The target is an antibiotic biosynthesis monooxygenase from Myxococcota.

Target sequence: MNEEIVWTLDGDIREGKQDELRALLSRASESVESEEAGTLGWEMFLSEDGTKLHALERYADSKAALAHLGGFAKIAKDFMAMVEVTGFAVYGAASEELRAAIADWQPRYHAPFGGFRR

Starting binder sequence: SERLSRKQFYAFMESIEYVAEALSREAESYRGNKGYEEAQRHLERVRSLLAKEDDESLDRATDHLTEARRLLIQMERQQ

Predicted starting complex, target first:
Amino acid sequence: MNEEIVWTLDGDIREGKQDELRALLSRASESVESEEAGTLGWEMFLSEDGTKLHALERYADSKAALAHLGGFAKIAKDFMAMVEVTGFAVYGAASEELRAAIADWQPRYHAPFGGFRR
Amino acid sequence: SERLSRKQFYAFMESIEYVAEALSREAESYRGNKGYEEAQRHLERVRSLLAKEDDESLDRATDHLTEARRLLIQMERQQ
Repeated sequence: MNEEIVWTLDGDIREGKQDELRALLSRASESVESEEAGTLGWEMFLSEDGTKLHALERYADSKAALAHLGGFAKIAKDFMAMVEVTGFAVYGAASEELRAAIADWQPRYHAPFGGFRR
Repeated sequence: SERLSRKQFYAFMESIEYVAEALSREAESYRGNKGYEEAQRHLERVRSLLAKEDDESLDRATDHLTEARRLLIQMERQQ
């Protein structure tokens, strides 16, 4: 039974903020890697024209995802000042507690239907 | 400042509230550790500050949440 939660976040990078955002995410990546054993992947991708952020994040379970939200809170306001979030998609059987914590961000949920991940 | 829209403000506030509740439940596994009471005091402050529903209080709540999280990580590493 796979308890992992994957989510993607899409956003428009605000004018002139790409370099500042890169620096913020680099510092955040170091903190996540050192502090969050349950965050199995935390990857930030840039569109080819440099205007859009595409985040791909993988958590061992819903508890790990919640722990990440606690860690991200410190920089969340700075992040949102640099990025206009335009999409949020969640994959996996998210717990009731996780769903409640992210409800106002209007995630689109996707339940397991087939396939595998190694 | 004006970085958060009103909708973003309440979404962030609600997320913080649920995270604080989850951390408080996690902290229970460290009852008896020196950091337990301090972490719970910070989490109590998060809830009281969120009730004020203003930008300054949200910023202070985030600081308390960060400190509570730091204490939990410290206690986990001491195990």

All structures and binding effects described here come from computed models of the complex, and none has been measured.

Can changing glutamate 26 to proline be regarded as beneficial for engagement of the target? Glu26 sits in the binder's first helix and rests against target Lys63.

Prediction: No, it is strongly detrimental. The design cannot be placed on the target with confidence. Proline lacks the backbone NH that helical hydrogen bonding needs, so it probably distorts the helix. The starting binder remains the parent sequence, on which replacements are made until a design surpasses it.

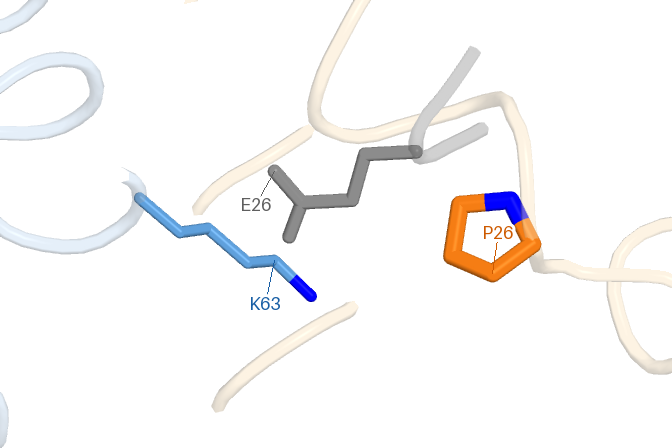
Glutamate 26 to proline, overlaid on the parent's pose near target Lys63, with the old side chain gray, the new one orange and target residues blue. These views use one predicted model apiece and draw its polar contacts as dashes; the text follows the consensus of the predictions, so the two can differ.

Would you expect changing serine 15 to aspartate to help this binder engage the target? Ser15, in the first helix, hydrogen-bonds to target Trp105 and to the backbone of target Ala101.

Prediction: No, it should hinder engagement severely. No reliable binding arrangement emerges. The site seems to suit a small, neutral hydroxyl. Aspartate cannot donate a hydrogen bond as serine does, and it brings negative charge near target Asp104. Ser15 stays.

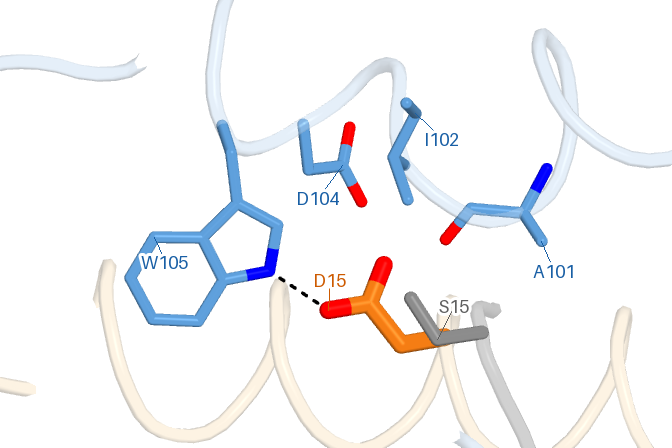
Serine 15 to aspartate, with target Ala101, Ile102, Asp104 and Trp105.

What's the likely effect of changing leucine 65 to tyrosine? Leu65, in the binder's third helix, only grazes target Gly70 and Ala73.

Prediction: Likely a loss in binding. The tyrosine lies against Gly70, while binder Ser15 and Val19 gain contact with target Leu69 and Gly70, respectively. These additions do not explain the loss, though a bulky ring may alter how the helices sit on this surface. Leu65 is kept.

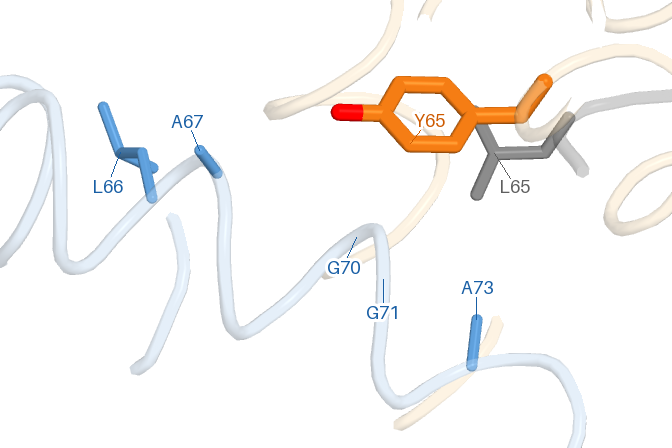
Leucine 65 to tyrosine, with target Leu66, Ala67, Gly70, Gly71 and Ala73.

Can changing lysine 7 to histidine be regarded as beneficial for engagement? Lys7, in the first helix, has no consistent contact with the target.

Prediction: No, it is inconsequential. Histidine finds no lasting partner either, which probably explains the tolerance. Binder Phe12 picks up target Met80 and binder Glu14 leans on target Asp104, without evident benefit. The parent sequence is unchanged.

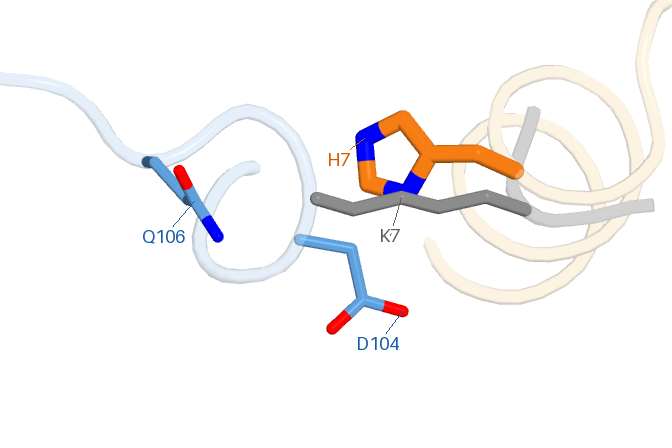
Lysine 7 to histidine, with target Asp104 and Gln106.

Would you expect changing glutamate 26 to glutamine to help the binder engage the target? In the parent sequence, Glu26 lies against target Lys63.

Prediction: Yes, it should help greatly. Gln26 keeps that contact, binder Ala22 now meets target Leu66, and binder Phe12 reaches target Met80. Removing an acid beside a lysine might seem costly, but the glutamate was not modelled as forming a salt bridge. A neutral amide of the same reach may be easier to tuck into the interface, and it can donate hydrogen bonds. This design becomes the parent sequence.

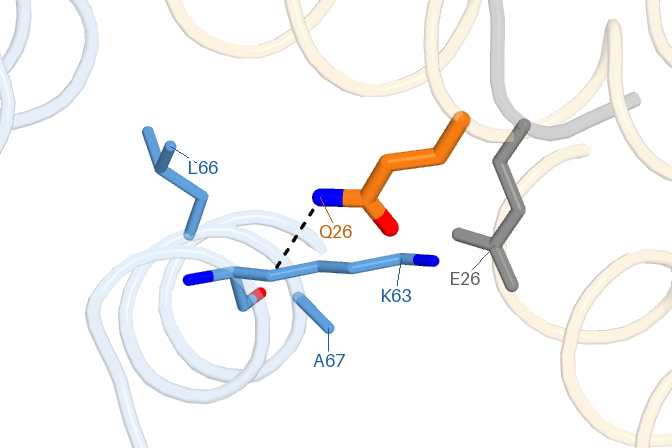
Glutamate 26 to glutamine, with target Lys63, Leu66 and Ala67.

What's the likely effect of changing valine 19 to tyrosine? Val19, in the first helix, makes a hydrophobic contact with target Leu69.

Prediction: Likely a large loss in binding. The models give no trustworthy complex. A space that accommodates compact valine probably cannot take a long aromatic side chain without pushing the partners apart. Val19 stays.

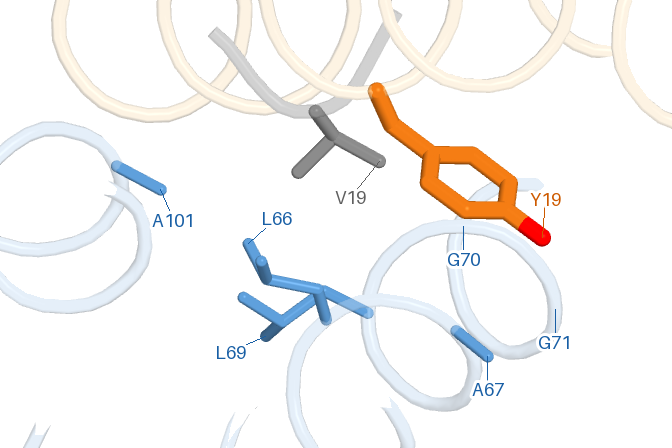
Valine 19 to tyrosine, with target Leu66, Ala67, Leu69, Gly70, Gly71 and Ala101.

Can changing isoleucine 16 to lysine be regarded as beneficial for engagement? Ile16, also in the first helix, touches target Ala73.

Prediction: No, it is highly detrimental. The binder's position on the target becomes uncertain. Alanine offers nothing to offset a charge, so the lysine is probably stranded in nonpolar surroundings, and it may also disturb the binder's own core. Ile16 is retained.

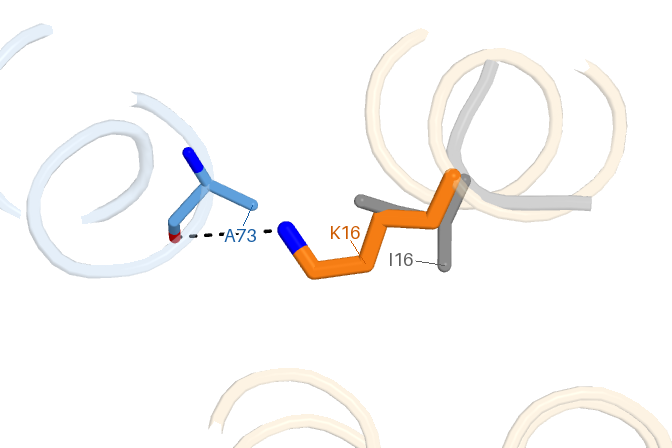
Isoleucine 16 to lysine, with target Ala73.

Would you expect changing glutamine 26 to alanine to help the binder engage the target? Gln26 rests on target Lys63.

Prediction: No, it should hinder engagement considerably. Ala26 has no persistent contact with the target. Alanine is comfortable in helices and carries no charge, so neutrality alone appears insufficient: the side chain probably also has to reach Lys63. Gln26 stays.

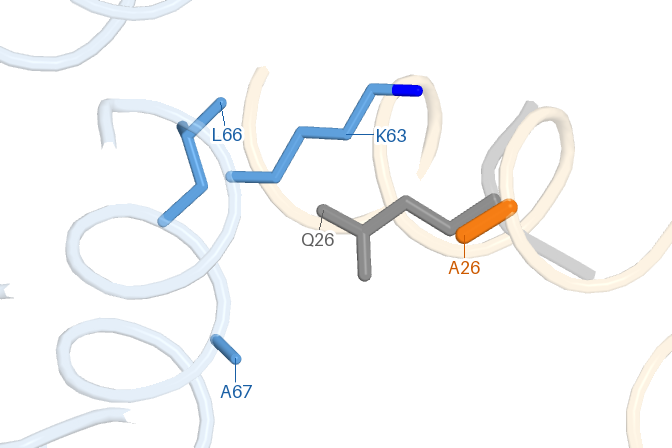
Glutamine 26 to alanine, with target Lys63, Leu66 and Ala67.

What's the likely effect of changing threonine 62 to valine? Thr62, in the third helix, sits against target Ala73.

Prediction: Likely a gain in binding. Val62 holds the same contact. Valine has nearly the shape of threonine, with a methyl in place of the hydroxyl, and is plausibly the better match for a nonpolar alanine. The gain comes even though binder Asp63 loses a salt bridge to target Lys74 and binder Leu65 eases away from target Gly70. This design is the new parent sequence.

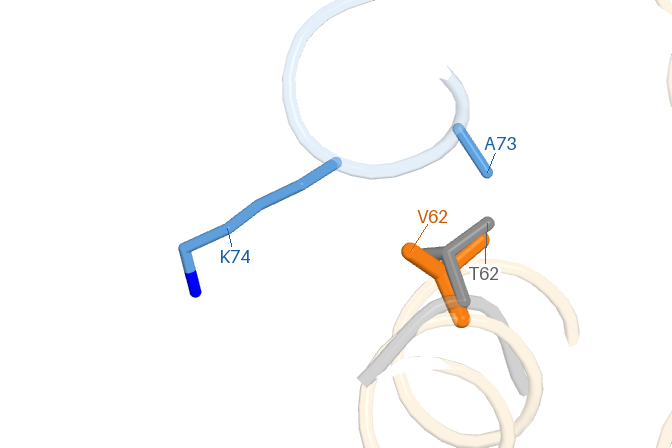
Threonine 62 to valine, with target Ala73 and Lys74.

Can changing glutamate 2 to proline, together with isoleucine 73 to leucine, be regarded as beneficial for engagement? Glu2, in the binder's N-terminal loop, touches target Ala81, and Ile73, in the third helix, touches target Glu35.

Prediction: Yes, the pair is beneficial. Pro2 nestles against target Lys77, Asp78 and Ala81, and its backbone hydrogen-bonds to Lys77. Leu73 only brushes target Glu35 and Ala67. Binder Leu65 regains target Gly70, and binder Arg69 adds contact with target Glu36 and a hydrogen bond to the Ala67 backbone. In exchange, binder Ala11 and Ile16 lose target Trp105 and Ala73, respectively, and binder Ser15 loses its hydrogen bond to Trp105.

Proline may steady the loop while removing an acid near Asp78, but neither replacement is tested alone, so the credit cannot be assigned. Both enter the parent sequence.

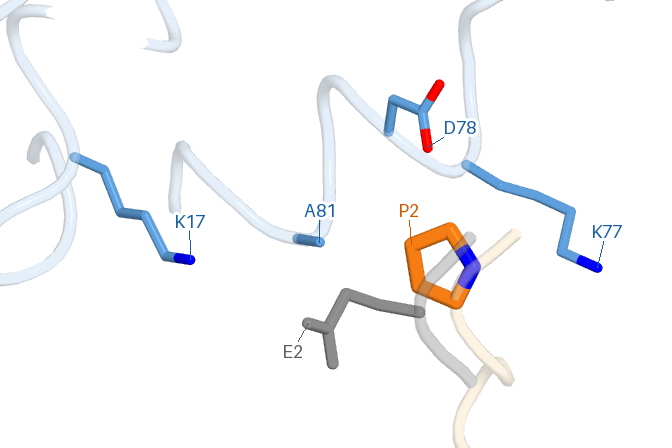
Glutamate 2 to proline, with target Lys17, Lys77, Asp78 and Ala81.

Would you expect changing serine 15 to isoleucine to help the binder engage the target? Ser15 now hydrogen-bonds to the backbone of target Ala101 and lies against target Trp105.

Prediction: No, it should hinder engagement severely. Ile15 touches target Leu69 and Trp105 but cannot make the hydrogen bond. Binder Val19 gains target Gly70, yet binder Ala22 and Arg25 lose their close fit against target Glu97, and binder Gln26 loses a hydrogen bond that the parent makes to the target Lys63 backbone. As with aspartate, a larger side chain without the hydroxyl seems to unseat the helix. Ser15 is kept.

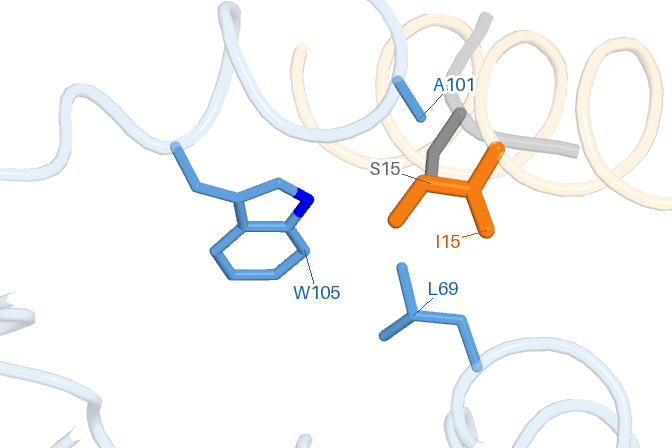
Serine 15 to isoleucine, with target Leu69, Ala101 and Trp105.

What's the likely effect of changing phenylalanine 12 to isoleucine? Phe12, in the first helix, covers target Ala73, Ala76 and Lys77.

Prediction: Likely a large loss in binding. Ile12 keeps Ala76 but trades the others for target Met80 and Trp105. Binder Gln8, Ile16 and Val62 gain contacts, while binder Ala11 leaves target Asp104 and binder Gln26 loses its hydrogen bond to the target backbone. Isoleucine branches right next to the main chain, and that shape may shift the helix enough to be felt several turns away. Phe12 stays.

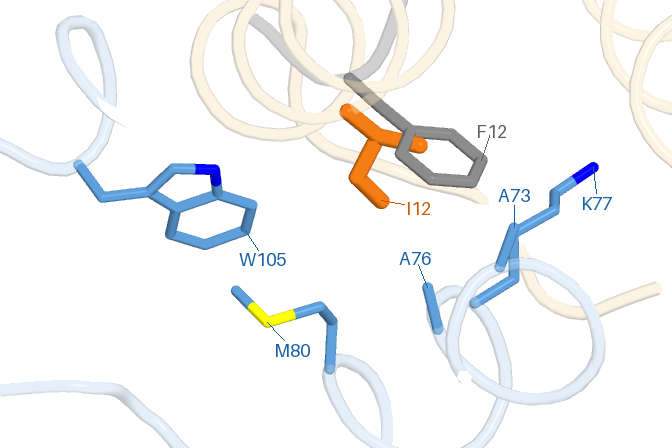
Phenylalanine 12 to isoleucine, with target Ala73, Ala76, Lys77, Met80 and Trp105.

Can changing glutamine 26 to asparagine be regarded as beneficial for engagement? Gln26 both touches target Lys63 and hydrogen-bonds to its backbone.

Prediction: No, it is strongly detrimental. Asn26 still touches Lys63, but the hydrogen bond is gone. Binder Ala11 and Ser15 recover their earlier interactions with target Trp105, which does not compensate. The amide is one methylene shorter and probably cannot reach the backbone, and asparagine is also less suited to helices. Gln26 remains.

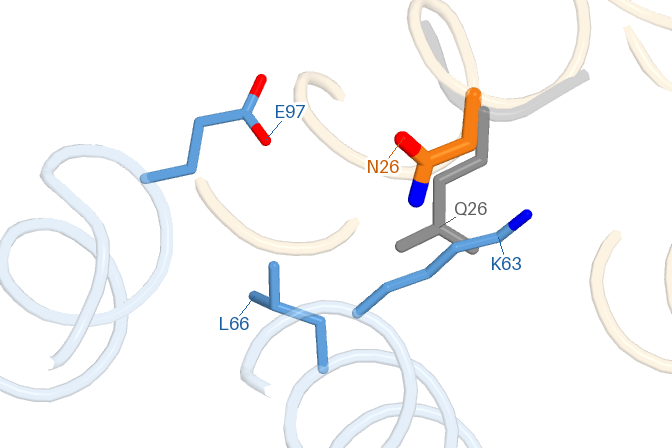
Glutamine 26 to asparagine, with target Lys63, Leu66 and Glu97.

Would you expect changing alanine 22 to serine, along with leucine 73 to isoleucine, to help the binder engage the target? Ala22, in the first helix, fits against target Leu66 and Glu97, while Leu73 skims target Glu35 and Ala67.

Prediction: No, the pair should hinder engagement. Ser22 keeps only Leu66, and Ile73 settles back on Glu35. Binder Arg25 fits less closely against Glu97, Gln26 loses its hydrogen bond, and Leu65 leaves target Gly70. Renewed interactions with target Trp105 and a hydrogen bond from binder Arg77 to the target Ser34 backbone do not offset this. A hydroxyl may be unwelcome beside Leu66, but either replacement could be responsible. Neither is carried forward.

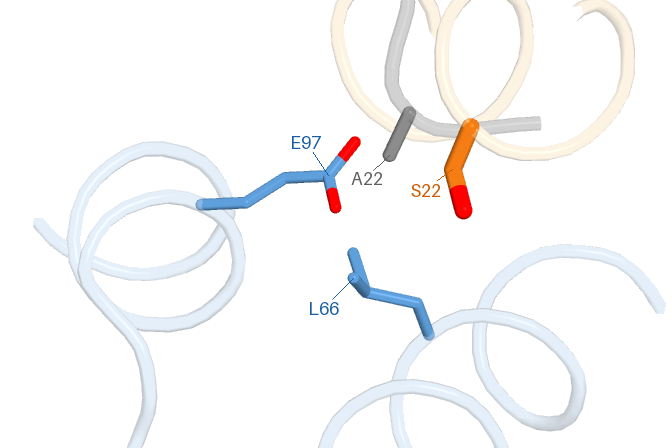
Alanine 22 to serine, with target Leu66 and Glu97.

What's the likely effect of changing glutamate 14 to glutamine? Glu14, in the first helix, lies close to another negative charge, target Asp104.

Prediction: Likely no real change in binding. Gln14 makes only glancing contact with Asp104, and binder Asp63 regains its salt bridge to target Lys74. The apparent repulsion probably costs little, perhaps because water screens it. The parent sequence keeps Glu14.

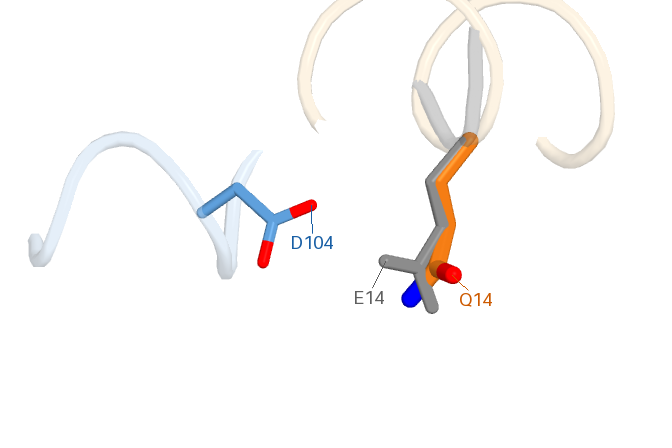
Glutamate 14 to glutamine, with target Asp104.

Can changing phenylalanine 12 to leucine be regarded as beneficial for engagement? Phe12 spans target Ala73, Ala76 and Lys77.

Prediction: No, it is inconsequential. Leu12 retains only Ala76, but binder Gln8, Ala11 and Ile16 gain contact with target Met80, Trp105 and Ala73, respectively. An aromatic ring therefore seems dispensable. Leucine, like phenylalanine, branches farther from the backbone than isoleucine does, which may explain why it is tolerated. With no advantage to the replacement, Phe12 stays.

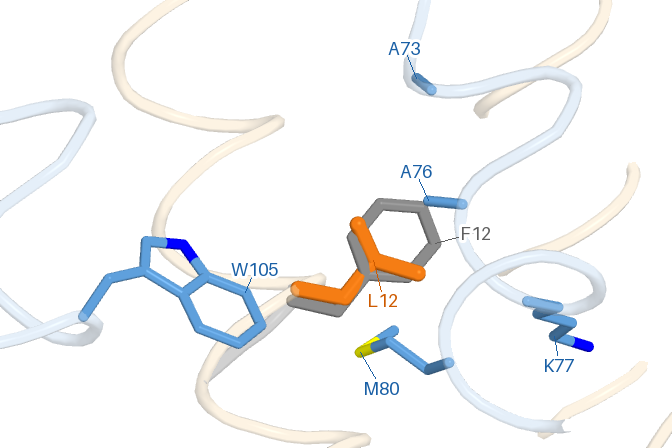
Phenylalanine 12 to leucine, with target Ala73, Ala76, Lys77, Met80 and Trp105.

Would you expect changing tyrosine 10 to aspartate to help the binder engage the target? Tyr10, in the first helix, has only marginal contact with target Asp104.

Prediction: No, engagement seems unaffected. Asp10 is just as peripheral, which is probably why so different a side chain is accepted. A salt bridge appears between binder Glu76 and target Lys63 without a net gain. Tyr10 is retained.

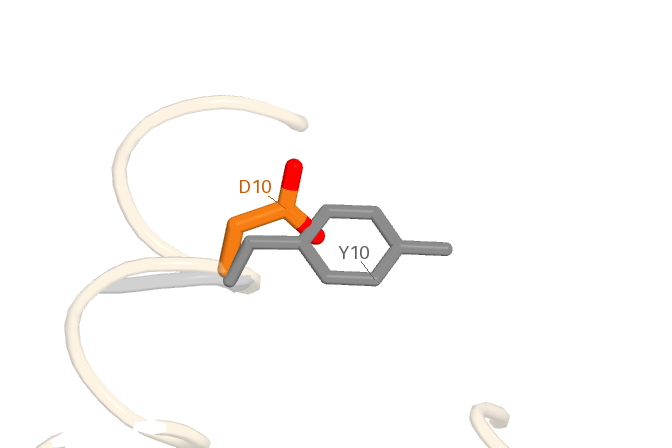
Tyrosine 10 to aspartate, with no target residue near enough to be drawn.

The best design overall combines glutamate 2 to proline, glutamate 26 to glutamine, threonine 62 to valine and isoleucine 73 to leucine. It is predicted to bind far better than the starting binder, and its interface is modelled with confidence.

Final binder sequence: SPRLSRKQFYAFMESIEYVAEALSRQAESYRGNKGYEEAQRHLERVRSLLAKEDDESLDRAVDHLTEARRLLLQMERQQ

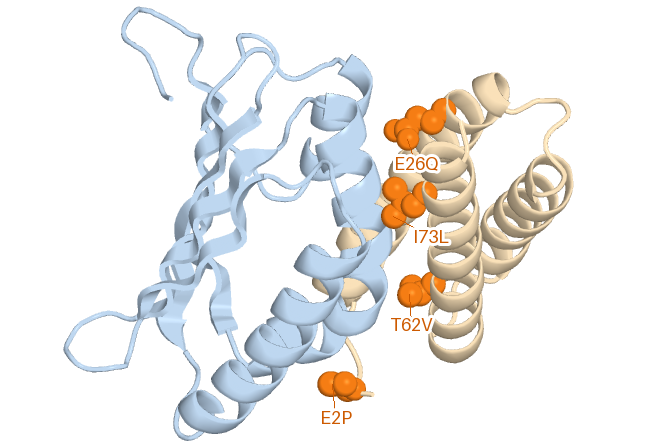
The whole final complex, with the target pale blue, the binder pale orange and the side chains that differ from the start as orange spheres.

The predictions favor a close fit along the binder's first helix. Position 26 does best with glutamine, a neutral amide long enough to reach the backbone of target Lys63. Position 15 favors a small hydroxyl for the backbone of target Ala101. Hydrophobic side chains suit the stretch from target Leu69 to Ala76: phenylalanine or leucine at binder position 12, isoleucine at 16, compact valines at 19 and 62, and leucine at 65. Pro2 and Leu73 are favored as a pair.

The final model also places binder Tyr18 against target Ala100 and Ala101, and binder Ala22 against target Leu66 and Glu97. Salt bridges join binder Arg25 to target Glu97, binder Asp59 to target Lys77, and binder Arg69 to target Glu35 and Glu36, though none of these binder residues is varied alone. Positions 7, 10 and 14 accept the replacements tried.

The predictions argue against proline or a shorter side chain at 26, charge at 15 or 16, isoleucine at 12 or 15, and tyrosine at 19 or 65. Several weaker designs gain contacts, so keeping the first helix properly seated appears to matter more than touching more of the target.